The target is an ABM domain-containing protein from Bacillales.

Target sequence: MKNIYMTFGTPEFLHKFQEENPNETMVQMLGEDTALLVHETDGDTLFNSPRKYEVFSESGQLTENGFFVFNNIPVSDEGRPVFEHRFKNRAGLIEEEPGFIAIRVLRPVDSDTYVVLTQWEDEKSFKDWQTSQSYNKAHAKRGTSEGLDHQKSIFPRSSFVTKYVGQTEQ

Starting minibinder: QRREEEYANLTPEERRRLRRLAEKAVRHPDAVTDEDHAFFARMMQKGGGGYGFQFLYLLLSSR

Structure prediction before any mutation:
Amino acid sequence: MKNIYMTFGTPEFLHKFQEENPNETMVQMLGEDTALLVHETDGDTLFNSPRKYEVFSESGQLTENGFFVFNNIPVSDEGRPVFEHRFKNRAGLIEEEPGFIAIRVLRPVDSDTYVVLTQWEDEKSFKDWQTSQSYNKAHAKRGTSEGLDHQKSIFPRSSFVTKYVGQTEQ
Amino acid sequence: QRREEEYANLTPEERRRLRRLAEKAVRHPDAVTDEDHAFFARMMQKGGGGYGFQFLYLLLSSR
């Protein structure tokens, strides 16, 4: 199964690491305060202290350019099966959006926080997707509201978003 | 790295309702109502269209 490993560092350090491993699929992503190197492989990590993930849903190929958005979603142990089932059945609508490049839905190893990683040609493409029309039109009833308050929580803490830009020019 | 909070500008009650909506959308997507969608749309507008709603937007726009 495909894995994603991640490590943080300075842009210069991570760039050297990437250059020393030219046959690996590695994507450097630049944040405001740090850089991130993402390694996609069927094999073991090459990082000393990686964040480790298993890819359980994907589309597209991760590339060096563009705009990356991480949805960081804590999920309880009890919530994992139903959460993953929902994302496996997500149907490929996002894949048809203008400017979409790739998606990876990542199961954490050694932590509780899933990552939904999306890659876009630019930030504008991502924002256009967020404003696409589903909620401005919806008035058809889809079902009834039913309380299931006795079920354990799926989301033990708030989700949060981190964003990165791809390598453009040096 | 700077986090973007999903729930900026929302009250604690609104945040709790959004969490419940997210759990409903995962467990029982067919039970998401027009009122749920309208509530989410109001929260997305109130929050200024920031990135913090992306996770729930993905759930509610997927099948």
């Amino acid at each position: 199964m495909k894995n994603i490993y991640m490590t943080f560092g300075t842009p210069e350090f991570l760039h050297k690491f990437q250059e020393e491993n030219p046959n690996e699929t590695m994507v450097q992503m630049l944040g405001e305060d740090t850089a991130l190197l993402v390694h996609e492989t069927d094999g073991d990590t090459l990082f000393n202290s990686p964040r480790k993930y298993e890819v359980f849903s994907e589309s597209g190929q991760l590339t060096e350019n563009g705009f990356f958005v991480f949805n960081n979603i804590p999920v309880s142990d009890e919530g994992r099966p139903v959460f993953e089932h929902r994302f496996k059945n997500r149907a490929g609508l996002i894949e048809e959006e203008p400017g979409f490049i790739a998606i990876r839905v990542l199961r954490p190893v050694d932590s509780d926080t899933y990552v939904v990683l999306t890659q876009w040609e630019d930030e504008k493409s991502f924002k256009d997707w967020q404003t696409s029309q589903s909620y401005n039109k919806a008035h058809a009833k889809r079902g009834t509201s039913e309380g299931l308050d006795h079920q354990k929580s799926i989301f033990p803490r708030s989700s949060f978003v981190t964003k990165y830009v791809g390598q453009t020019e040096q | 790295q700077r986090r973007e909070e999903e729930y900026a500008n929302l009250t604690p009650e609104e945040r709790r309702r959004l969490r419940r909506l997210a759990e409903k959308a995962v467990r029982h997507p067919d039970a998401v109502t027009d009122e749920d969608h309208a509530f989410f749309a109001r929260m997305m507008q109130k929050g200024g269209g920031g990135y913090g709603f992306q996770f729930l937007y993905l759930l509610l726009s997927s099948r």

Every structure and every change in binding described here is a prediction, not a measurement.

## Position 3

Relative to the starting design, our first parent sequence, Arg3Met is predicted to bind far worse. Arg3 lies in the binder's N-terminal loop and packs against target Phe160. Methionine keeps a long, flexible side chain but drops the charge, and the variant cannot be placed reliably on the target. Arginine may contribute more than this contact suggests.

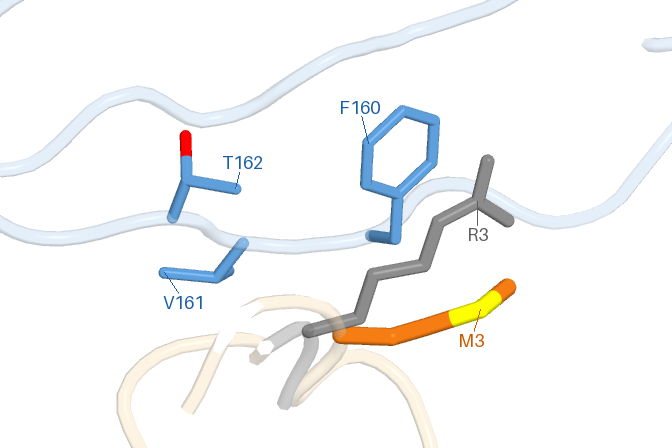
Arg3Met near target Phe160, Val161 and Thr162, with the old side chain gray, the new one orange and target residues blue. Each close-up shows one of several predicted models, with close polar atoms joined by dashes; the description keeps to bonds found in a majority of the models.

## Positions 2, 3 and 33

For Arg2Val/Arg3Met/Thr33His, predicted affinity falls sharply. In the parent, Arg2 grazes target residues including Glu32, and loop residue Thr33 rests on target Thr144 and Ser145. The variant has no dependable binding pose. Since Arg3Met does this alone, we learn little about the other two substitutions.

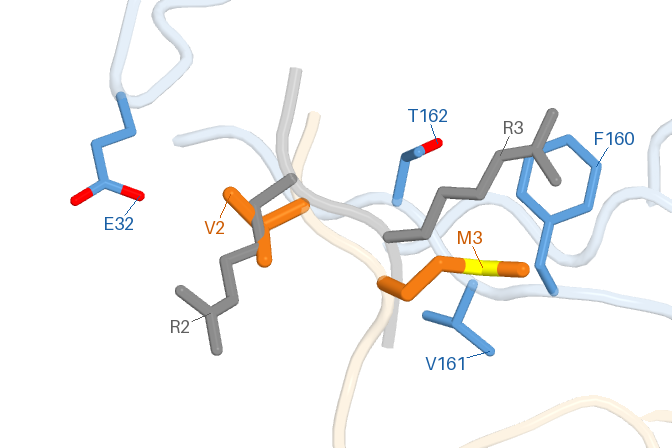
Arg2Val and Arg3Met with target Glu32, Phe160, Val161 and Thr162.

## Position 60

Our calculations indicate that Leu60Lys strongly disfavors complex formation. Leu60, in the binder's third helix, lies against target Tyr135. With lysine, the placement of the binder becomes uncertain, perhaps because a positive charge is poorly tolerated at this site.

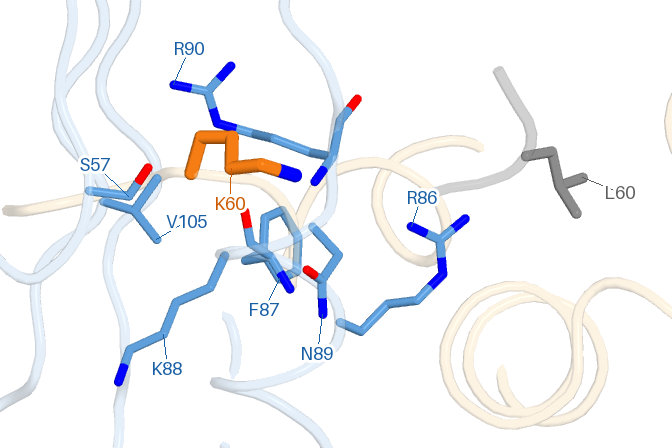
Leu60Lys laid onto the parent's pose, with target residues including Arg86, Phe87 and Arg90.

## Positions 7, 22 and 27

Put simply, Tyr7Trp/Ala22Leu/Arg27Val is predicted to make the binder stick less tightly. Neither residue at loop position 7 touches the target consistently, and in the first helix Leu22 meets target Phe155 as alanine does. Arg27 hydrogen-bonds to target Gln151 and the Lys152 backbone, whereas the short, nonpolar valine only brushes Gln151. Those lost bonds are a plausible cause, though the substitution is not tested alone.

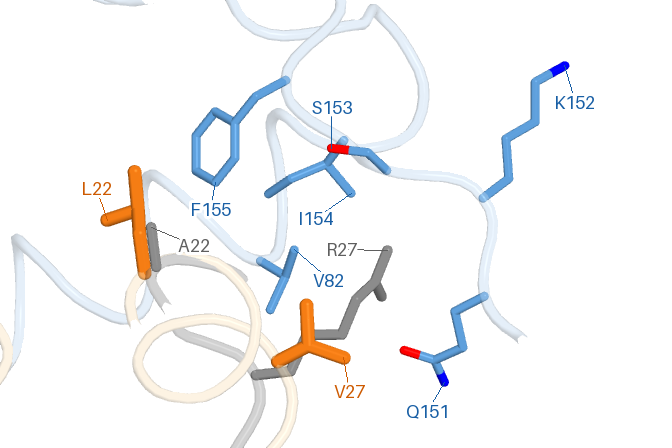
Arg27Val and Ala22Leu with target Val82 and Gln151 through Phe155.

## Position 55

Variant Phe55Trp is predicted to be affinity-enhancing. From the third helix, Phe55 packs among target Ile73, Phe83, Phe87 and Phe155. Tryptophan keeps these partners, reaches target Asn71 and hydrogen-bonds to target Ser159. Its larger ring probably fills this hydrophobic pocket more completely, while also offering a polar NH. This variant becomes the parent sequence.

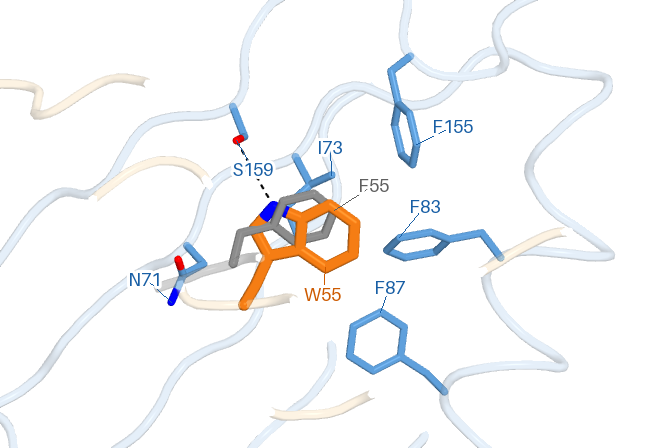
Phe55Trp among target Asn71, Ile73, Phe83, Phe87, Phe155 and Ser159.

## Position 60 again

If we introduce Leu60Ile, we see about the same predicted binding. Isoleucine gives up leucine's steady contact with target Tyr135, so that contact appears dispensable. This suggests that lysine's problem is its charge or length, not the missing packing. We keep leucine.

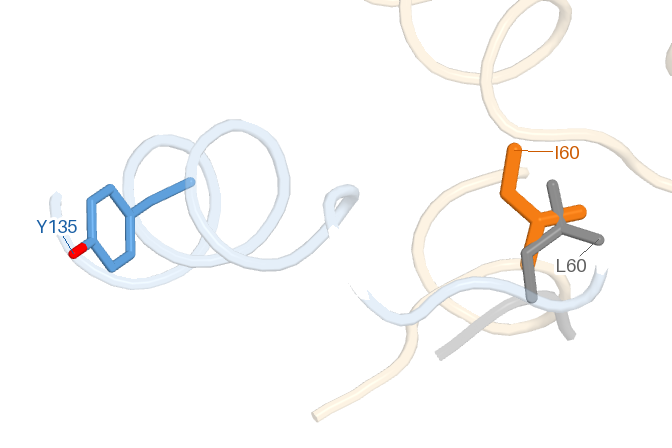
Leu60Ile beside target Tyr135.

## Position 35

Relative to the parent sequence, Glu35Asp is predicted to bind about the same. This second-helix position has no lasting target contact with either acid, and the charge is conserved. A new hydrogen bond from binder Arg19 to the target Phe155 backbone brings no evident benefit, and Glu35 stays.

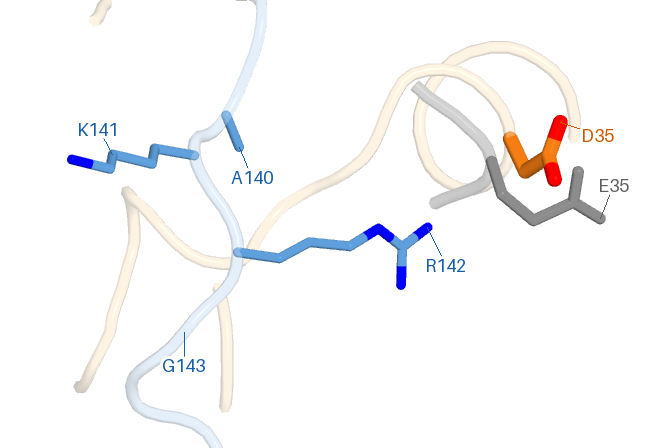
Glu35Asp with target Ala140 through Gly143.

## Position 61

For Ser61Gln, predicted affinity goes up. Ser61, in the binder's C-terminal loop, hardly reaches target Ala91 and Leu93. Glutamine is long enough to pack against Leu93, so it probably adds contact surface while keeping a polar tip. We carry it forward.

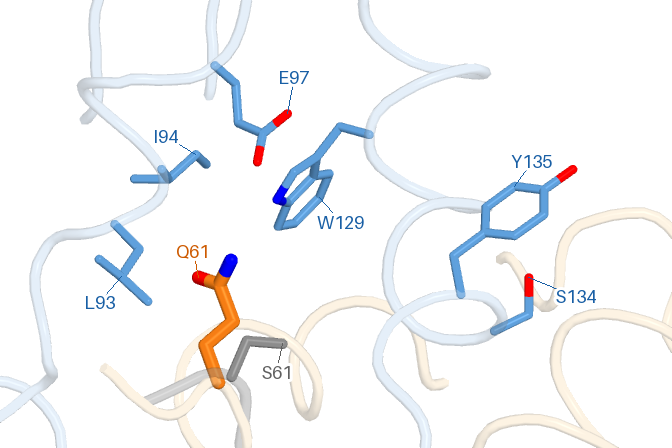
Ser61Gln with target residues including Leu93, Ile94 and Trp129.

## Position 37

Our calculations indicate that His37Phe strongly disfavors association with the target. In the second helix, His37 only skims target Lys137, whereas phenylalanine packs against it. Elsewhere, however, binder Trp55 loses its bond to target Ser159, and binder Leu58 loses contact with target Ile103. The new ring may shift the binder at the expense of its core contacts.

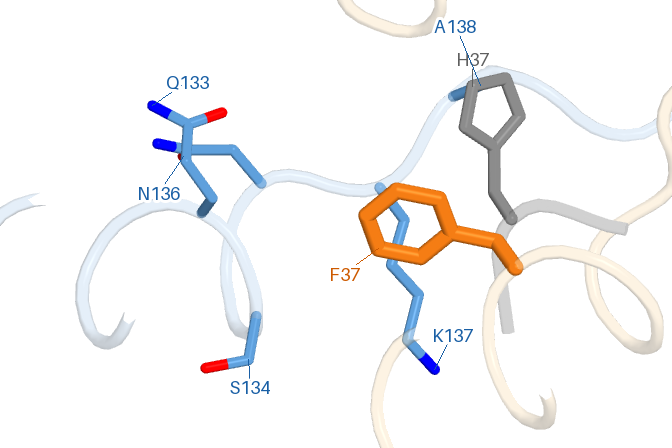
His37Phe with target Gln133, Ser134 and Asn136 through Ala138.

## Position 55 again

Put simply, Trp55Leu is expected to make the binder hold on much less tightly. Leucine still touches target Ile73, Phe87 and Phe155, but loses Asn71, Phe83 and the hydrogen bond to Ser159. Hydrophobicity alone seems insufficient, and the pocket appears to reward a large ring.

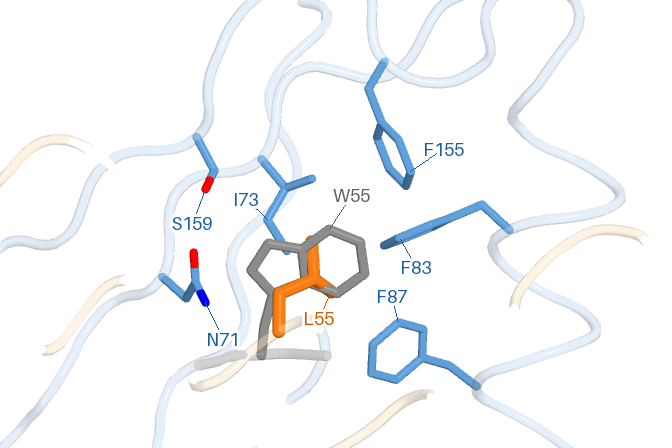
Trp55Leu among target Asn71, Ile73, Phe83, Phe87, Phe155 and Ser159.

## Position 20

Variant Arg20Asp is predicted to be affinity-preserving. Arg20, in the first helix, has only a marginal contact with target Glu146, and aspartate has no steady partner. Tolerance of a charge reversal suggests that this pairing contributes little. The parent sequence is unchanged.

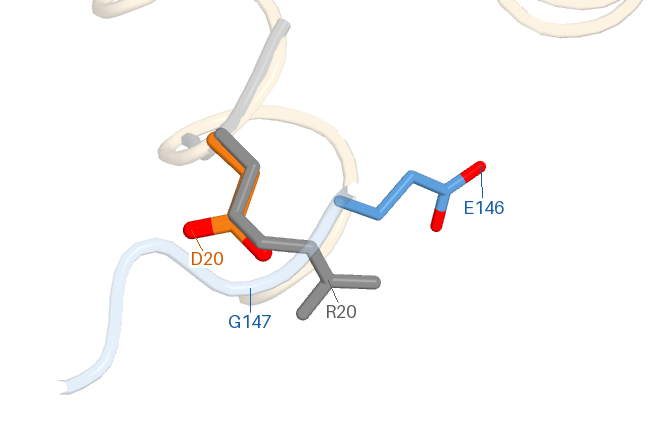
Arg20Asp near target Glu146 and Gly147.

## Positions 4, 32 and 44

If we introduce Glu4Ile/Val32Ile/Met44Arg, we see tighter predicted binding. Ile4 preserves glutamate's backbone hydrogen bond and packing with target strand residue Val161, and adds packing on target Lys163. Loop position 32, previously without a steady contact, gains a backbone hydrogen bond with target Lys141.

In the second helix, Met44 scarcely touches target Gln130, but arginine, a good hydrogen-bond donor, bonds to the backbone of target Gln130 and Ser132. Any of these changes could help, and we cannot separate them. All three enter the parent sequence.

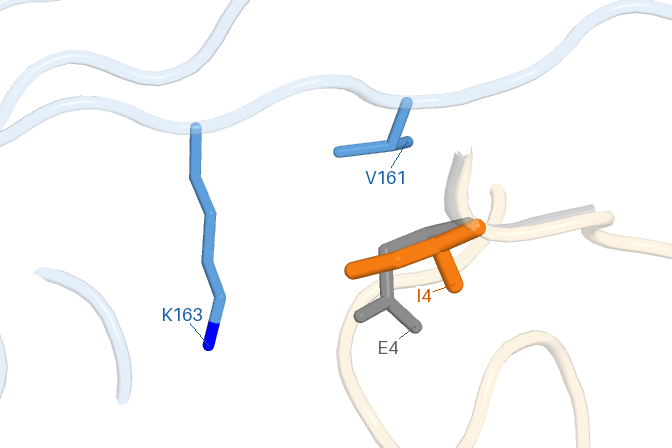
Glu4Ile beside target Val161 and Lys163.

## Position 24

Relative to the parent sequence, Lys24Asn is predicted to bind better. In the first helix, lysine makes only glancing contact with target Leu148, while the shorter, neutral asparagine settles against it. Binder Asp34 also gains a hydrogen bond to target Tyr135, and binder Leu58 packs on target Phe87, so the benefit may be partly indirect. Asn24 is carried forward.

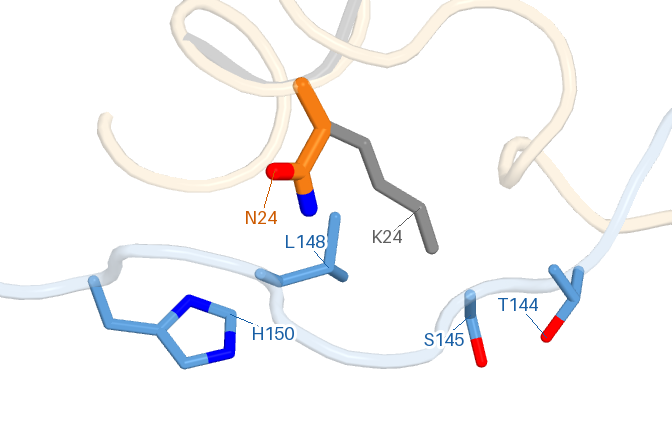
Lys24Asn with target Thr144, Ser145, Leu148 and His150.

## Positions 3, 30 and 61

For Arg3Tyr/Asp30Gln/Gln61Phe, predicted affinity drops steeply. Tyr3 retains the packing on target Phe160, and Gln30 brushes target Lys141 from a loop position that had no steady contact. Phe61 loses glutamine's contact with target Leu93, despite being more hydrophobic. Binder Gln1 also loses its hold on target Gly31, Glu32 and Thr162. Both ends of the binder seem disturbed, but no single substitution can be blamed.

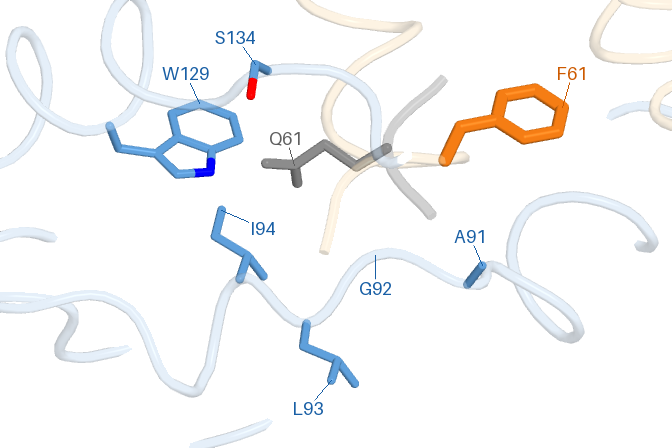
Gln61Phe with target residues including Ala91, Leu93 and Ile94.

## Position 51

Our calculations indicate that Tyr51Phe strongly disfavors formation of the complex. Tyr51, in the loop before the third helix, hydrogen-bonds to target Glu123 and Lys127 and packs against both, as well as Phe126 and Lys163. Phenylalanine lacks only the hydroxyl, yet is left with faint contacts to target Gln130 and Val161. The hydroxyl probably anchors the whole ring in place.

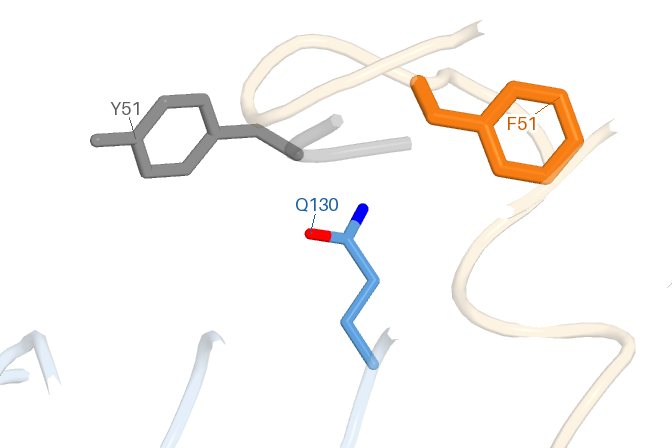
Tyr51Phe near target Gln130, with the parent laid onto the variant's pose.

## Position 45

Put simply, Gln45Leu is predicted to leave the binder sticking about as well as before. Gln45, in the second helix, bonds to the backbone of target Gln130 and packs on Thr131. Leucine cannot make that bond and only just reaches Thr131, so these contacts seem to add little net benefit. We retain glutamine.

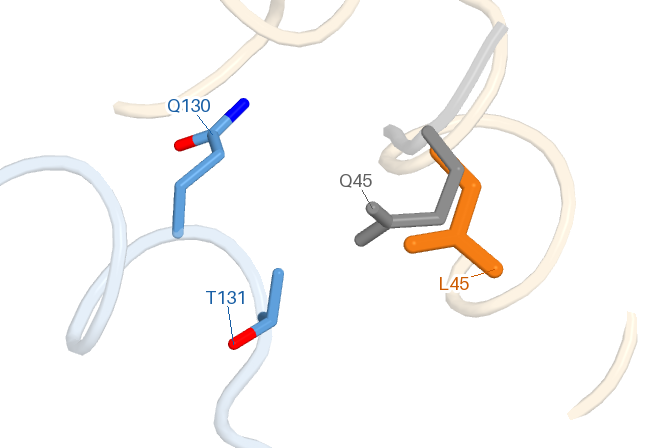
Gln45Leu beside target Gln130 and Thr131.

## Position 54

Variant Gln54Arg is predicted to be severely affinity-lowering. From the third helix, Gln54 hydrogen-bonds to target Asn71 and packs against target Phe126 and Trp129. With arginine, no trustworthy pose emerges. A longer, charged side chain probably fits poorly where a neutral amide sits among aromatic rings.

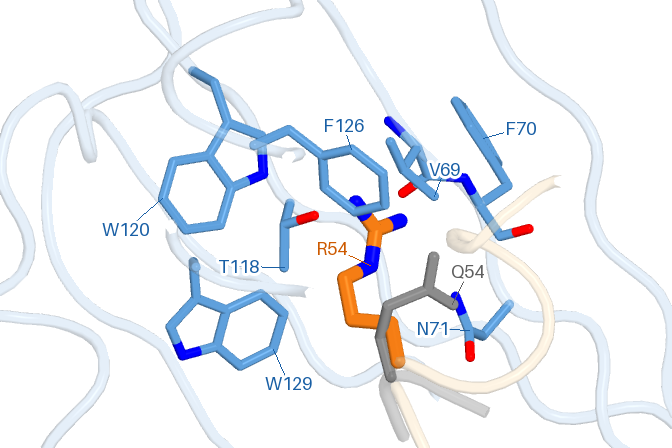
Gln54Arg laid onto the parent's pose, with target residues including Asn71, Phe126 and Trp129.

## Positions 27, 30 and 55

If we introduce Arg27Leu/Asp30Gln/Trp55His, we see far looser predicted binding. In this parent, Arg27 only grazes target Lys152 and Ile154, and Asp30 has no steady partner, while Trp55 fills its pocket, now also touching target Val116. The variant cannot be positioned with confidence. The smaller, more polar histidine is the likeliest cause, given the leucine result at position 55, but it is not isolated here.

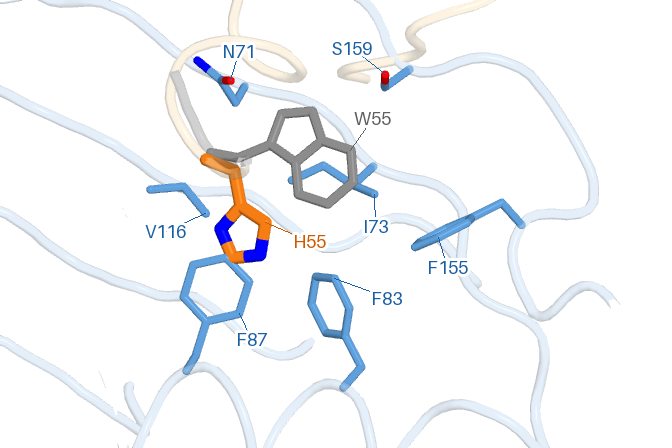
Trp55His laid onto the parent's pose, with target residues including Ile73, Phe83, Phe87 and Phe155.

## The resulting design

The best design carries Glu4Ile/Lys24Asn/Val32Ile/Met44Arg/Phe55Trp/Ser61Gln. It is predicted to bind far better than the starting minibinder, with a confidently modelled interface.

Final sequence: QRRIEEYANLTPEERRRLRRLAENAVRHPDAITDEDHAFFARMRQKGGGGYGFQWLYLLLQSR

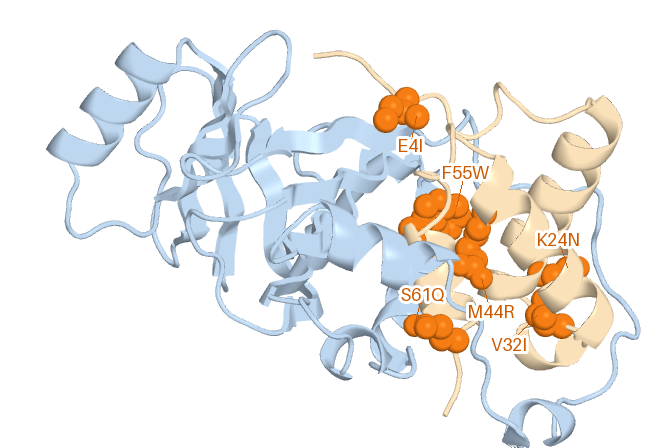
The final complex, with the target pale blue, the binder pale orange and side chains that differ from the start shown as orange spheres.

## What the target wants

The predictions favor an interface centered on the binder's third helix and the loop before it. Position 55 does best with tryptophan, set among target Ile73, Phe83, Phe87, Val116 and Phe155. Position 54 suits a neutral amide that bonds to target Asn71, and position 51 needs tyrosine's hydroxyl for target Glu123 and Lys127. Binder Tyr57, Leu58 and Leu59 extend the packing over target Trp129 and Phe87, although they are never varied.

Around this center, the predictions favor keeping Arg3 against target Phe160, with Gln61 against target Leu93 and Asn24 against target Leu148. Ile4, Ile32 and Arg44 are supported only as a group. Positions 20, 35 and 45 tolerate the replacements tried, and position 60 accepts either leucine or isoleucine.

The predictions argue against a smaller side chain at binder position 55, arginine at 54, lysine at 60, phenylalanine at 37 or 51, and methionine at 3.